# Refining a nanobody against an RNA 2',3'-cyclic phosphodiesterase

The target is an RNA 2',3'-cyclic phosphodiesterase from Bacillaceae. Its binding site combines strand residues, including two phenylalanines and two arginines, with lysine-rich loops.

Target sequence: MTKTHFFYALTLPDETKGFLKQTSERIKSEFAFKKWLHQDDYHITLAFLGDAPEEMRQKSLEFVNDALTEASRIDLQLDNIGIFGNVETPRILWAGMKPSEQLNNLRKKIYVACEEACFTLDKKPFKPHITLARKFTENAFQLHRMQELADISNRAHRFQGAAVTLYQTHLGQAPSYQPIATFSLKKRV

Starting nanobody: QVQLVESGGGLVQPGGSLRLSCAASGFLFDYYDMAWFRQAPGKEREGVSWLDNKTDDATYVDSVKDRFTISRHNANNTVYLQMNMLKPEDTAIYYCAAGRGFGGFGPESAVAYWGQGTQVTVSS

Predicted structure:
């Protein structure tokens, strides 16, 4: 059987997924990528677990639940469009957000809980982003033109992160990510 | 099924060049750094090069700096190791690996998936 992967992510509201879908359609009109994510797959990854053996995965659910007991919802604002990979032939197109200490702190809680469950996680600095597309297929990429077309910063889309979800991946499907467990964050007092 | 399949090994004279390839499938390629490790006869396996999955920044063990170049293709899930100015001490089995990085050169313990290896022999 094909191995599946698991990850914890901040779940996005439907309105934000719709906004990102519309943004992706504008970009798609001029830029070709091999794969465009389904709108139900938009998320902000907090911790990628890889294969996540069942016993370790179950422990992570316990520890994440404990870590999130007092965690509050967070306010975020989309800001900017960017890429990962080679600037001429990017591998990942993503939407960014304004810096948020609330998001950094939430990610740290999830990261620590997963390490307590014995996962070996990526040690690189957290770079929050929402993947829109993968594998640019044309000869030369023009970031400035993409940013103009996406127009994310001028639209100032704000949203509330209200839940953390453990997702299971199903390669070759769209949508690809199945929610396994969801942890609601508390409303602010 | 995760697969990492190396090719391009062989016999070469000192000062020569080889290009190793690694075809990867069956996992979320974007979440893994790609790397090359090697194991010389009678030695422990050691990291050779590590390629960051987001920035494409490359890190090398000192003994291969300026001679080896790691890269990946955008259009496929293939990683390369270009090896120039080869020396007899570069003789080893070379392994493709996928791991989660440390913001630079990652240890063997960070590797999640290994290839079967390809032999590189440098002799006169």
């Amino acid at each position: 059987m094909t191995k599946t992967h698991f990850f914890y992510a901040l779940t996005l509201p439907d309105e934000t997924k719709g906004f990102l879908k519309q943004t992706s359609e504008r970009i798609k009109s001029e830029f070709a990528f091999k794969k465009w994510l389904h709108q139900d797959d938009y998320h902000i990854t907090l911790a990628f677990l890889g294969d996540a053996p069942e016993e370790m995965r179950q422990k992570s659910l316990e520890f994440v639940n404990d870590a999130l007991t007092e965690a509050s919802r967070i306010d975020l604002q989309l800001d900017n469009i960017g890429i990962f990979g080679n600037v001429e032939t990017p591998r990942i197109l993503w939407a960014g957000m304004k810096p948020s200490e609330q998001l950094n702190n939430l990610r740290k809680k999830i990261y620590v809980a997963c390490e307590e469950a014995c996962f070996t996680l990526d040690k690189k600095p957290f770079k929050p982003h929402i993947t829109l597309a993968r594998k640019f297929t044309e000869n030369a990429f023009q970031l400035h033109r993409m940013q103009e077309l996406a127009d994310i910063s001028n639209r100032a889309h704000r949203f509330q992160g209200a839940a953390v979800t453990l997702y299971q991946t199903h390669l070759g499907q769209a949508p690809s990510y199945q929610p396994i467990a969801t942890f609601s964050l508390k409303k602010r007092v | 099924q995760v697969q990492l399949v190396e090719s391009g090994g062989g016999l070469v004279q000192p000062g020569g060049s080889l290009r190793l390839s690694c075809a990867a499938s069956g996992f979320l390629f974007d979440y893994y750094d790609m790397a090359w490790f090697r194991q010389a006869p009678g030695k422990e396996r050691e990291g050779v090069s590590w390629l960051d999955n987001k920035t494409d920044d490359a890190t090398y063990v000192d003994s291969v700096k300026d001679r080896f170049t790691i890269s990946r293709h955008n259009a496929n899930n293939t990683v390369y190791l270009q090896m120039n100015m080869l020396k007899p001490e570069d003789t080893a089995i070379y392994y493709c690996a996928a791991g989660r990085g440390f913001g630079g050169f990652g240890p063997e313990s960070a590797v999640a998936y290994w290839g079967q290896g390809t032999q590189v022999t440098v002799s006169s």

Both chains are numbered sequentially, without antibody numbering conventions. All structures and binding effects here are computed estimates, not measurements. Each mutant is compared with the parent sequence, meaning the best design so far.

## Asp52→Leu + Asp56→Gln + Tyr113→Arg

Against the parent sequence, this mutant is at a large disadvantage in predicted binding. The CDR2 aspartates 52 and 56 originally form salt bridges with target Lys124 and Arg91, while CDR3 Tyr113 hydrogen-bonds to target Asp51. No reliable pose emerges. Removing two negative charges and adding a positive one plausibly suits this basic site poorly.

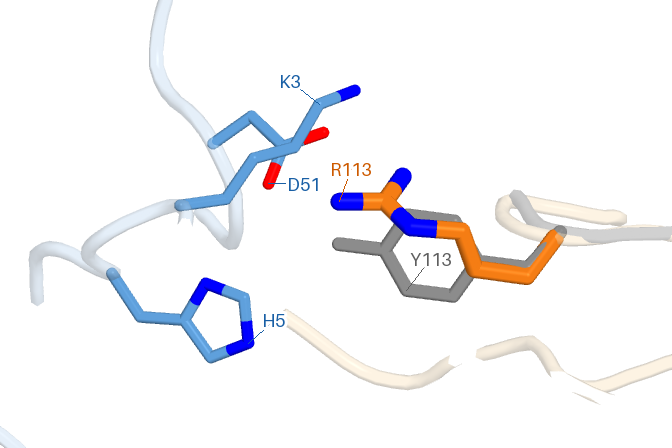
Tyr113→Arg, laid onto the earlier pose near target Lys3, His5 and Asp51, with the old side chain gray, the new one orange and target residues blue. Each close-up shows one of several predicted models, with close polar atoms joined by dashes; a bond that most other predictions lack is treated as absent in the text.

## Phe27→Trp + Asp33→Asn + Gly103→Tyr

For these replacements, binding is expected to fall sharply. In the parent's CDR1, Phe27 rests against target His5 and Asp33 pairs with target Lys124; CDR3 Gly103 has no lasting contact. The mutant cannot be placed reliably, so added bulk and lost charge remain inseparable explanations.

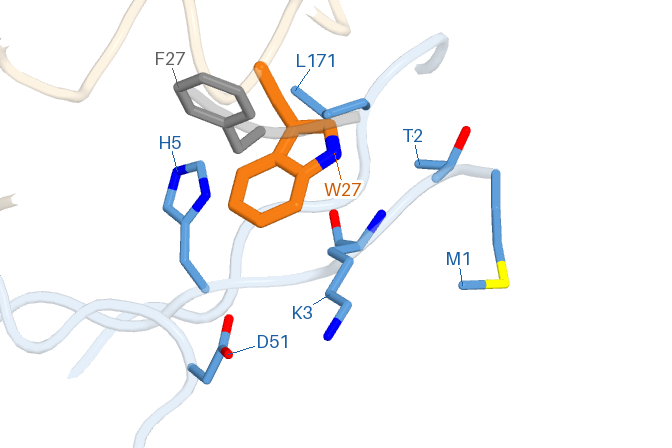
Phe27→Trp near target Lys3, His5, Asp51 and Leu171.

## Asp30→Ile

Modeled alone, this replacement appears to impair binding severely. CDR1 Asp30 lies against target Ile92 and forms a salt bridge with Arg134. Isoleucine offers hydrophobic surface but no charge, and leaves the pose unresolved, suggesting that the carboxylate matters here.

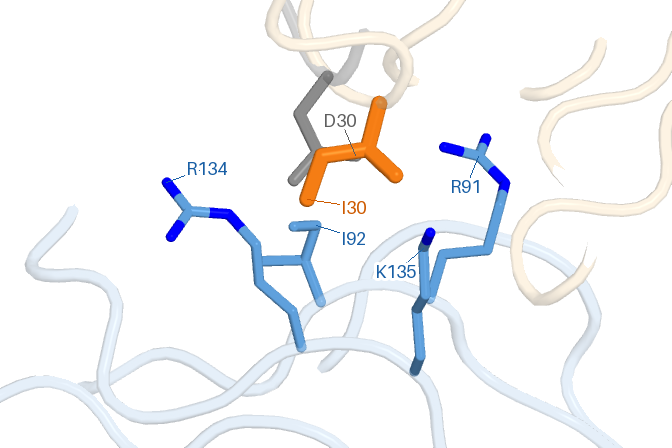
Asp30→Ile, laid onto the earlier pose beside target Arg91, Ile92, Arg134 and Lys135.

## Tyr31→Phe + Asn53→Ser + Lys54→Glu

Introduced into the parent sequence, these replacements leave predicted binding about the same. CDR1 residue 31 loses its hydroxyl and its hydrogen bond to target Thr45, but now contacts His5 and Arg134 as well as Phe48. In CDR2, Ser53 keeps the backbone bond to target Arg91 but loses the bond to Lys124. Glu54 stays against target Phe84 without the backbone bond to Gly85. Gains and losses seem to cancel, and the parent is retained.

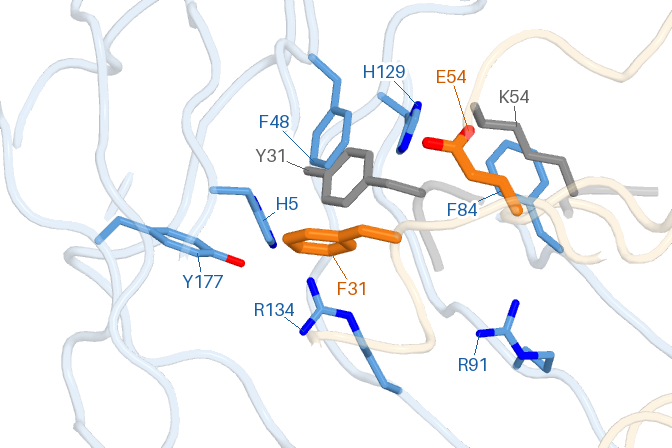
Tyr31→Phe and Lys54→Glu among target His5, Phe48, Phe84, Arg91 and Arg134.

## Tyr32→Ala + Arg100→Lys + Gly103→Arg

This mutant is predicted to bind far less tightly than the parent sequence. CDR1 Tyr32 and CDR3 Arg100 both lean on target Phe48, and Arg100 also reaches Asp122 and the Thr120 backbone. Losing the ring and the flat guanidinium group could strip Phe48 of cover, while Arg103 adds positive charge. Without a dependable pose, the cause stays uncertain.

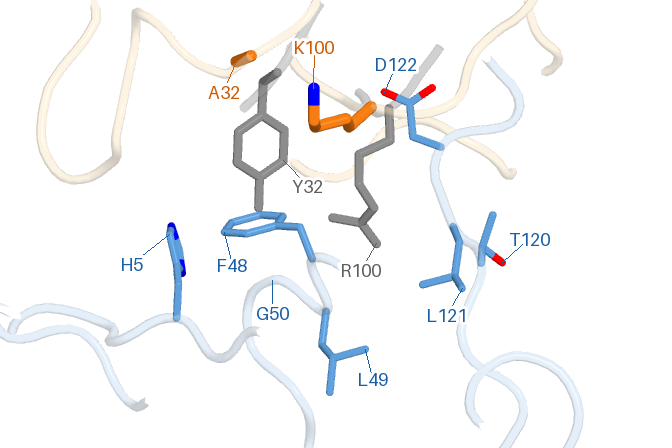
Arg100→Lys and Tyr32→Ala, laid onto the earlier pose near target Phe48, Thr120 and Asp122.

## Tyr113→His

In predicted binding, the parent sequence has the advantage over this mutant. The binder's tyrosine both lies against target Asp51 and hydrogen-bonds to it, whereas histidine only grazes it. The shorter side chain probably lacks the reach.

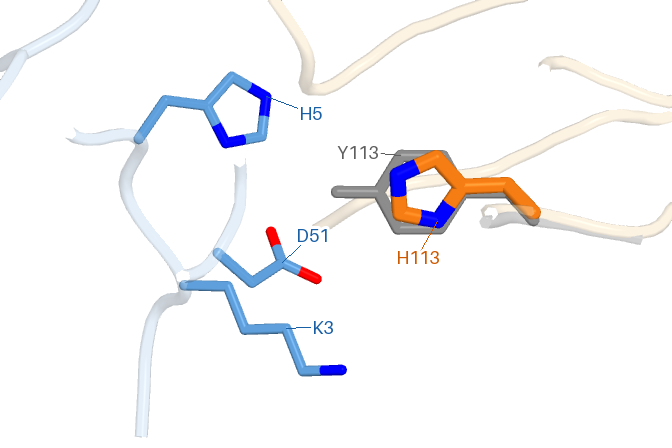
Tyr113→His beside target Lys3, His5 and Asp51.

## Gly26→Asp + Tyr31→Phe + Lys54→Glu

With these replacements, binding is expected to rise. CDR1 Gly26 hardly meets the target, but Asp26 forms salt bridges with target Lys35 and Lys135. Phe31 again contacts target His5, Phe48 and Arg134, and Glu54 preserves the contacts with Phe84 and Gly85. Nearby, binder Phe27 gains contacts as Leu28 loses some.

The new salt bridges are an attractive explanation, but the earlier mutant with Phe31 and Glu54 also carried Ser53, so Asp26 is not isolated. This mutant becomes the parent sequence.

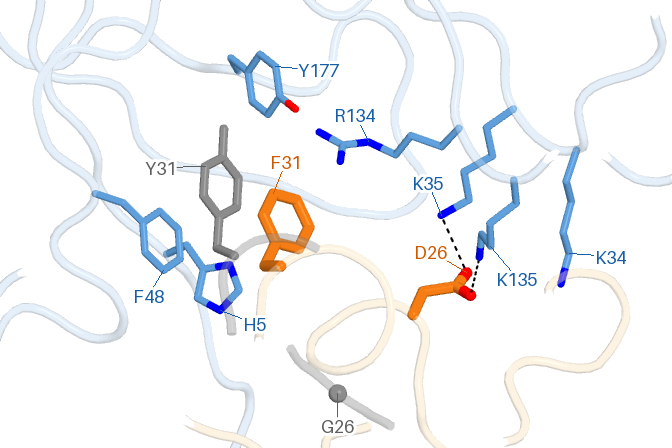
Tyr31→Phe and Gly26→Asp near target His5, Lys35, Phe48, Arg134 and Lys135.

## Asp33→Asn + Glu54→Ala + Asp56→Val

Modeled together, these replacements appear to weaken binding greatly. The binder gives up three carboxylates: Asp33 paired with target Lys124, Glu54 against Phe84, and Asp56, which now lies along Gly85 and Asn86. No convincing pose remains, perhaps because both charge complementarity and CDR2 packing suffer.

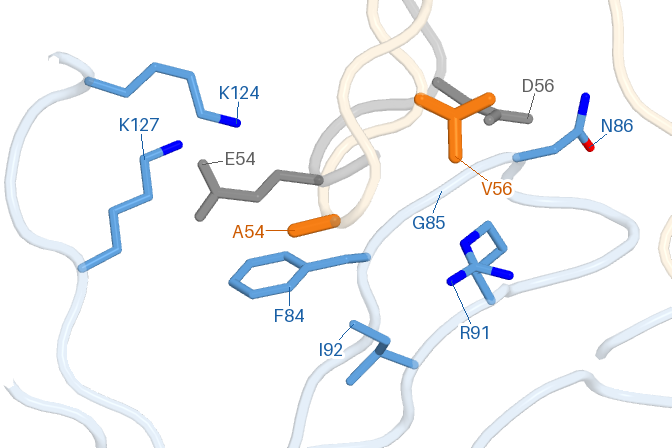
Glu54→Ala and Asp56→Val near target Phe84, Gly85, Asn86, Arg91 and Lys124.

## Asp33→Gln

Placed in the parent sequence, this replacement boosts predicted binding. Binder residue 33 loses its salt bridge with target Lys124 and finds no steady partner instead. Elsewhere, binder Glu54 and Asn74 gain hydrogen bonds to target His129 and Arg91, and Thr55 meets Phe84, though other hydrogen bonds disappear.

The contacts do not clearly explain the gain. The salt bridge is evidently dispensable here, which cautions against blaming its loss for the results with Asn33. Gln33 is carried forward.

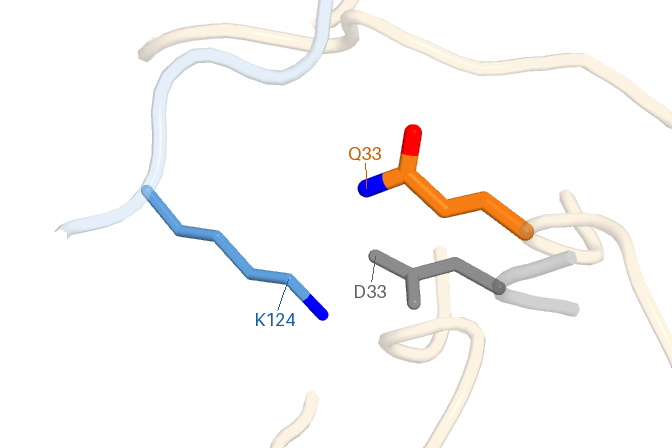
Asp33→Gln beside target Lys124.

## Asp52→Leu + Asn53→Asp + Thr55→Val

This mutant is expected to bind much more weakly than the parent sequence. Within CDR2, Leu52 loses the salt bridge to target Lys124, and Val55 no longer contacts Phe84. Asp53 gains salt bridges with target Arg91 and Lys124 but sits close to Asp122, where repulsion is likely. New ion pairs alone do not ensure improvement.

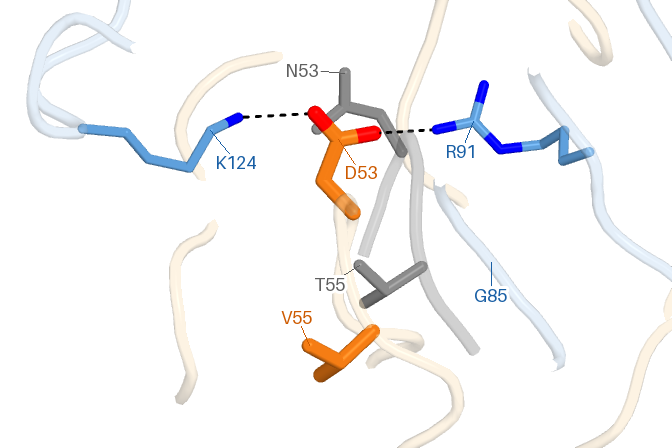
Asn53→Asp and Thr55→Val near target Gly85, Arg91 and Lys124, with the old binder laid onto the new pose.

## Asp26→Thr + Phe27→Arg + Phe31→Gln

The predicted binding comparison strongly favors the parent sequence. Binder Thr26 loses the salt bridge to target Lys135. Arg27 gains one with target Asp51 but leaves Thr4, and Gln31 touches His5 and Phe48 in place of His5, Arg134 and Leu171. The new ion pair apparently cannot offset losing an acid and two aromatic rings from CDR1.

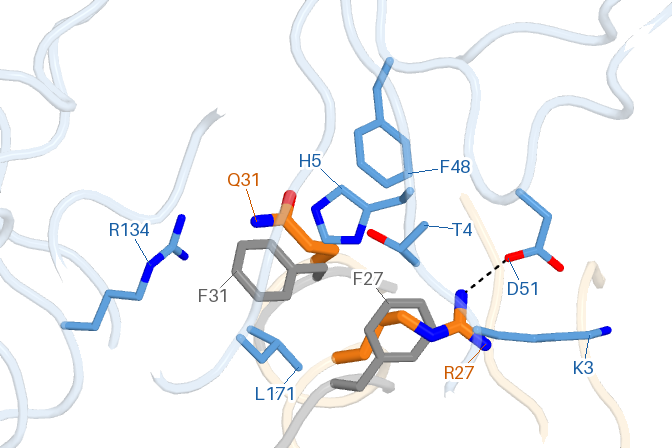
Phe27→Arg and Phe31→Gln among target Lys3, His5, Phe48, Asp51, Arg134 and Leu171.

## Tyr32→Asp + Asn53→Arg + Gly101→Arg

For this combination, binding is expected to drop steeply. Binder Asp32 puts a charge where a ring covered target Phe48. Arg53 brings positive charge to a position facing target Arg91 and Lys124, and Arg101 adds bulk where a CDR3 glycine skims target residues 120 to 123. Any of these could contribute, and the pose is unresolved.

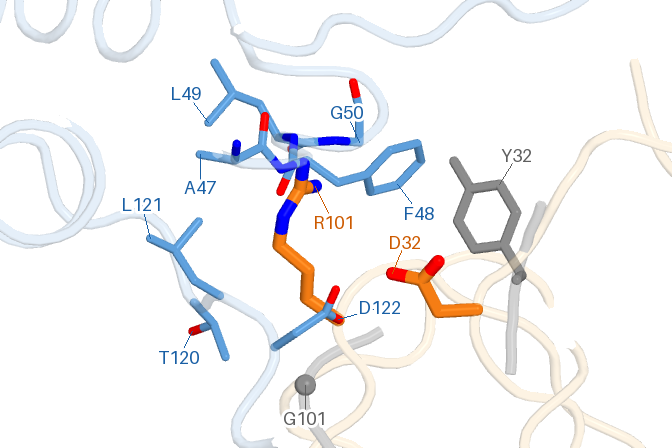
Gly101→Arg and Tyr32→Asp, laid onto the earlier pose near target Phe48, Thr120, Leu121 and Asp122.

## Phe29→Tyr + Asn53→Ser + Gly104→Ser

As modeled, these replacements appear to enhance binding. CDR1 Tyr29 stays against target Lys135 but loses a backbone bond to Arg91. Ser53 keeps its own backbone bond to Arg91 while releasing Lys124, and CDR3 Ser104, like the glycine, makes no stable contact.

Binder Asp30 now nestles against target Arg134 and Lys135, and Glu54 recovers its backbone bond to Gly85. The benefit may therefore be indirect, and no single replacement can be credited. All three enter the parent sequence.

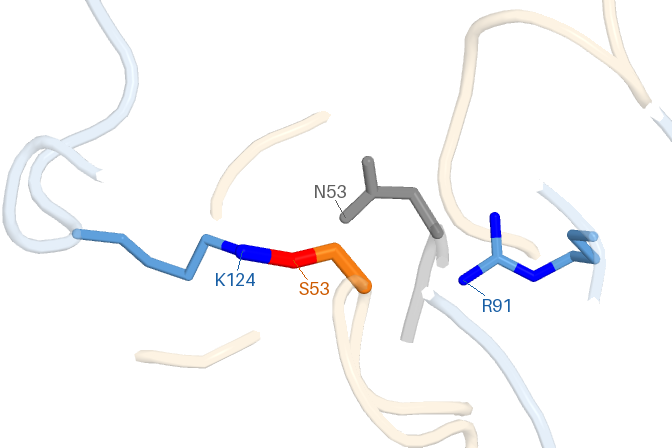
Asn53→Ser near target Arg91 and Lys124, with the old binder laid onto the new pose.

## Tyr29→Pro + Asp30→Phe + Thr55→Lys

Introduced into the parent sequence, this set severely impairs predicted binding and yields no trustworthy pose. Binder Pro29 removes the ring against target Lys135 and constrains the backbone. Phe30 removes the salt bridge to that lysine, while Lys55 adds positive charge near target Gly85 and Asn86. The result is consistent with the earlier loss on making residue 30 hydrophobic.

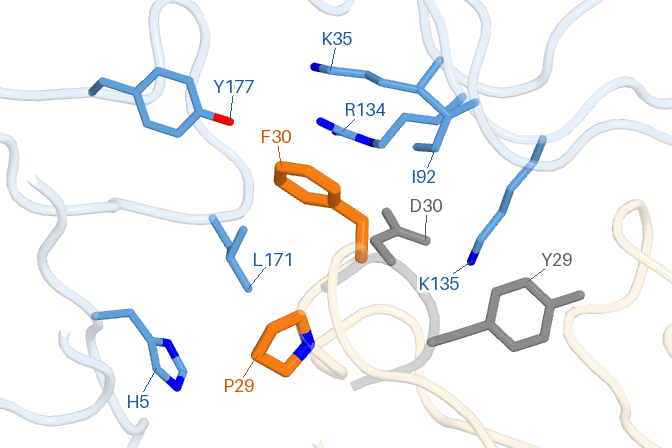
Asp30→Phe and Tyr29→Pro near target Ile92, Arg134 and Lys135.

## Tyr29→Leu + Tyr32→Leu + Glu54→Asp

This mutant is predicted to bind far less well than the parent sequence. Binder Leu29 trades contact with target Lys135 for a backbone bond to Arg91, and Leu32 keeps Phe48 but loses His5. Although Asp54 adds salt bridges with target Lys124 and Lys127, the pose shifts and binder Phe27 leaves Lys3 and Thr4. The two tyrosines may help hold CDR1 in place.

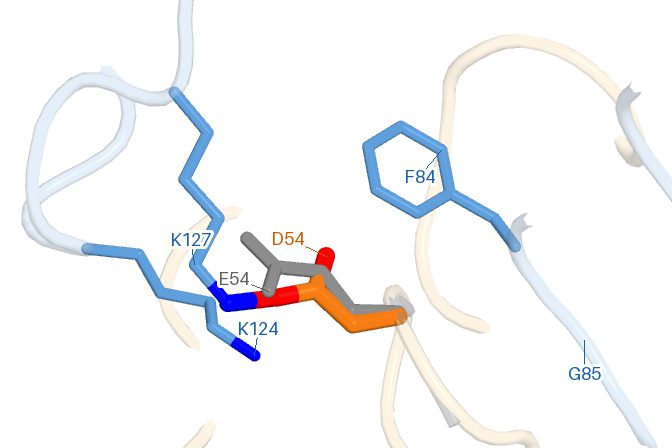
Glu54→Asp beside target Phe84, Gly85, Lys124 and Lys127.

## Tyr32→Val

Compared for predicted binding, the parent sequence comes out ahead. Binder Tyr32 hydrogen-bonds to target His5 and lies against both His5 and Phe48; valine holds neither. The pose moves, bringing binder Tyr29 onto Phe48 and pulling Phe27 from target Lys3, Thr4 and Leu171. This single replacement suggests that the tyrosine helps position the whole loop.

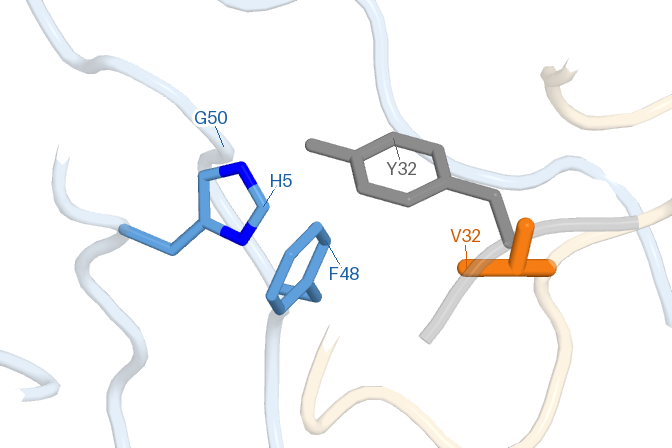
Tyr32→Val near target His5, Phe48 and Gly50.

## The resulting design

The best design carries Gly26→Asp + Phe29→Tyr + Tyr31→Phe + Asp33→Gln + Asn53→Ser + Lys54→Glu + Gly104→Ser. It is predicted to bind far better than the starting nanobody, with a confidently modeled interface.

Final sequence: QVQLVESGGGLVQPGGSLRLSCAASDFLYDFYQMAWFRQAPGKEREGVSWLDSETDDATYVDSVKDRFTISRHNANNTVYLQMNMLKPEDTAIYYCAAGRGFGSFGPESAVAYWGQGTQVTVSS

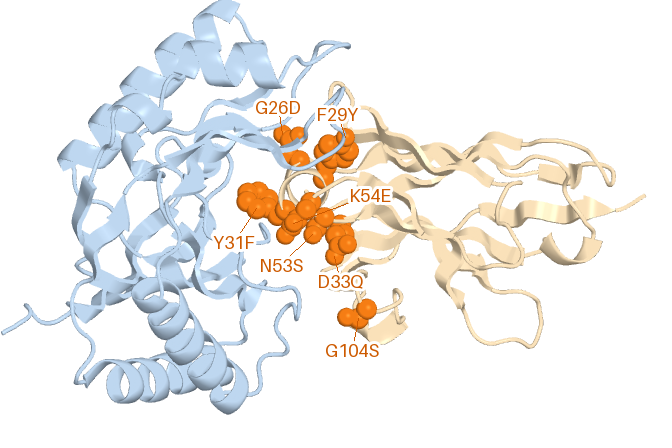
The final complex, with the target pale blue, the binder pale orange and side chains that differ from the start as orange spheres.

## What the predictions favor

CDR1 carries much of the interface. The predictions favor aromatic side chains at binder positions 27, 31 and 32, covering target His5, Phe48 and Leu171, and at 29 against Lys135. They also favor aspartates at 26 and 30, facing the basic patch around target Arg134 and Lys135. Single replacements directly support Asp30 and Tyr32, as well as neutral Gln33 and CDR3 Tyr113.

In CDR2, the favored arrangement has serine at 53 bonding through its backbone to target Arg91, glutamate at 54 against Phe84, and aspartate at 56 paired with Arg91, although these were tested only in combinations. Binder Arg100 adds cover for target Phe48, and framework Arg72, Asn74 and Asn77 supply hydrogen bonds around target Thr89 and Lys135.

The predictions argue against a hydrophobic residue at 30, smaller side chains at 32 or 113 and, less directly, added positive charge or the removal of several acids at once. Acidic groups suit this site in particular places, but extra salt bridges do not appear to make up for disturbed aromatic packing.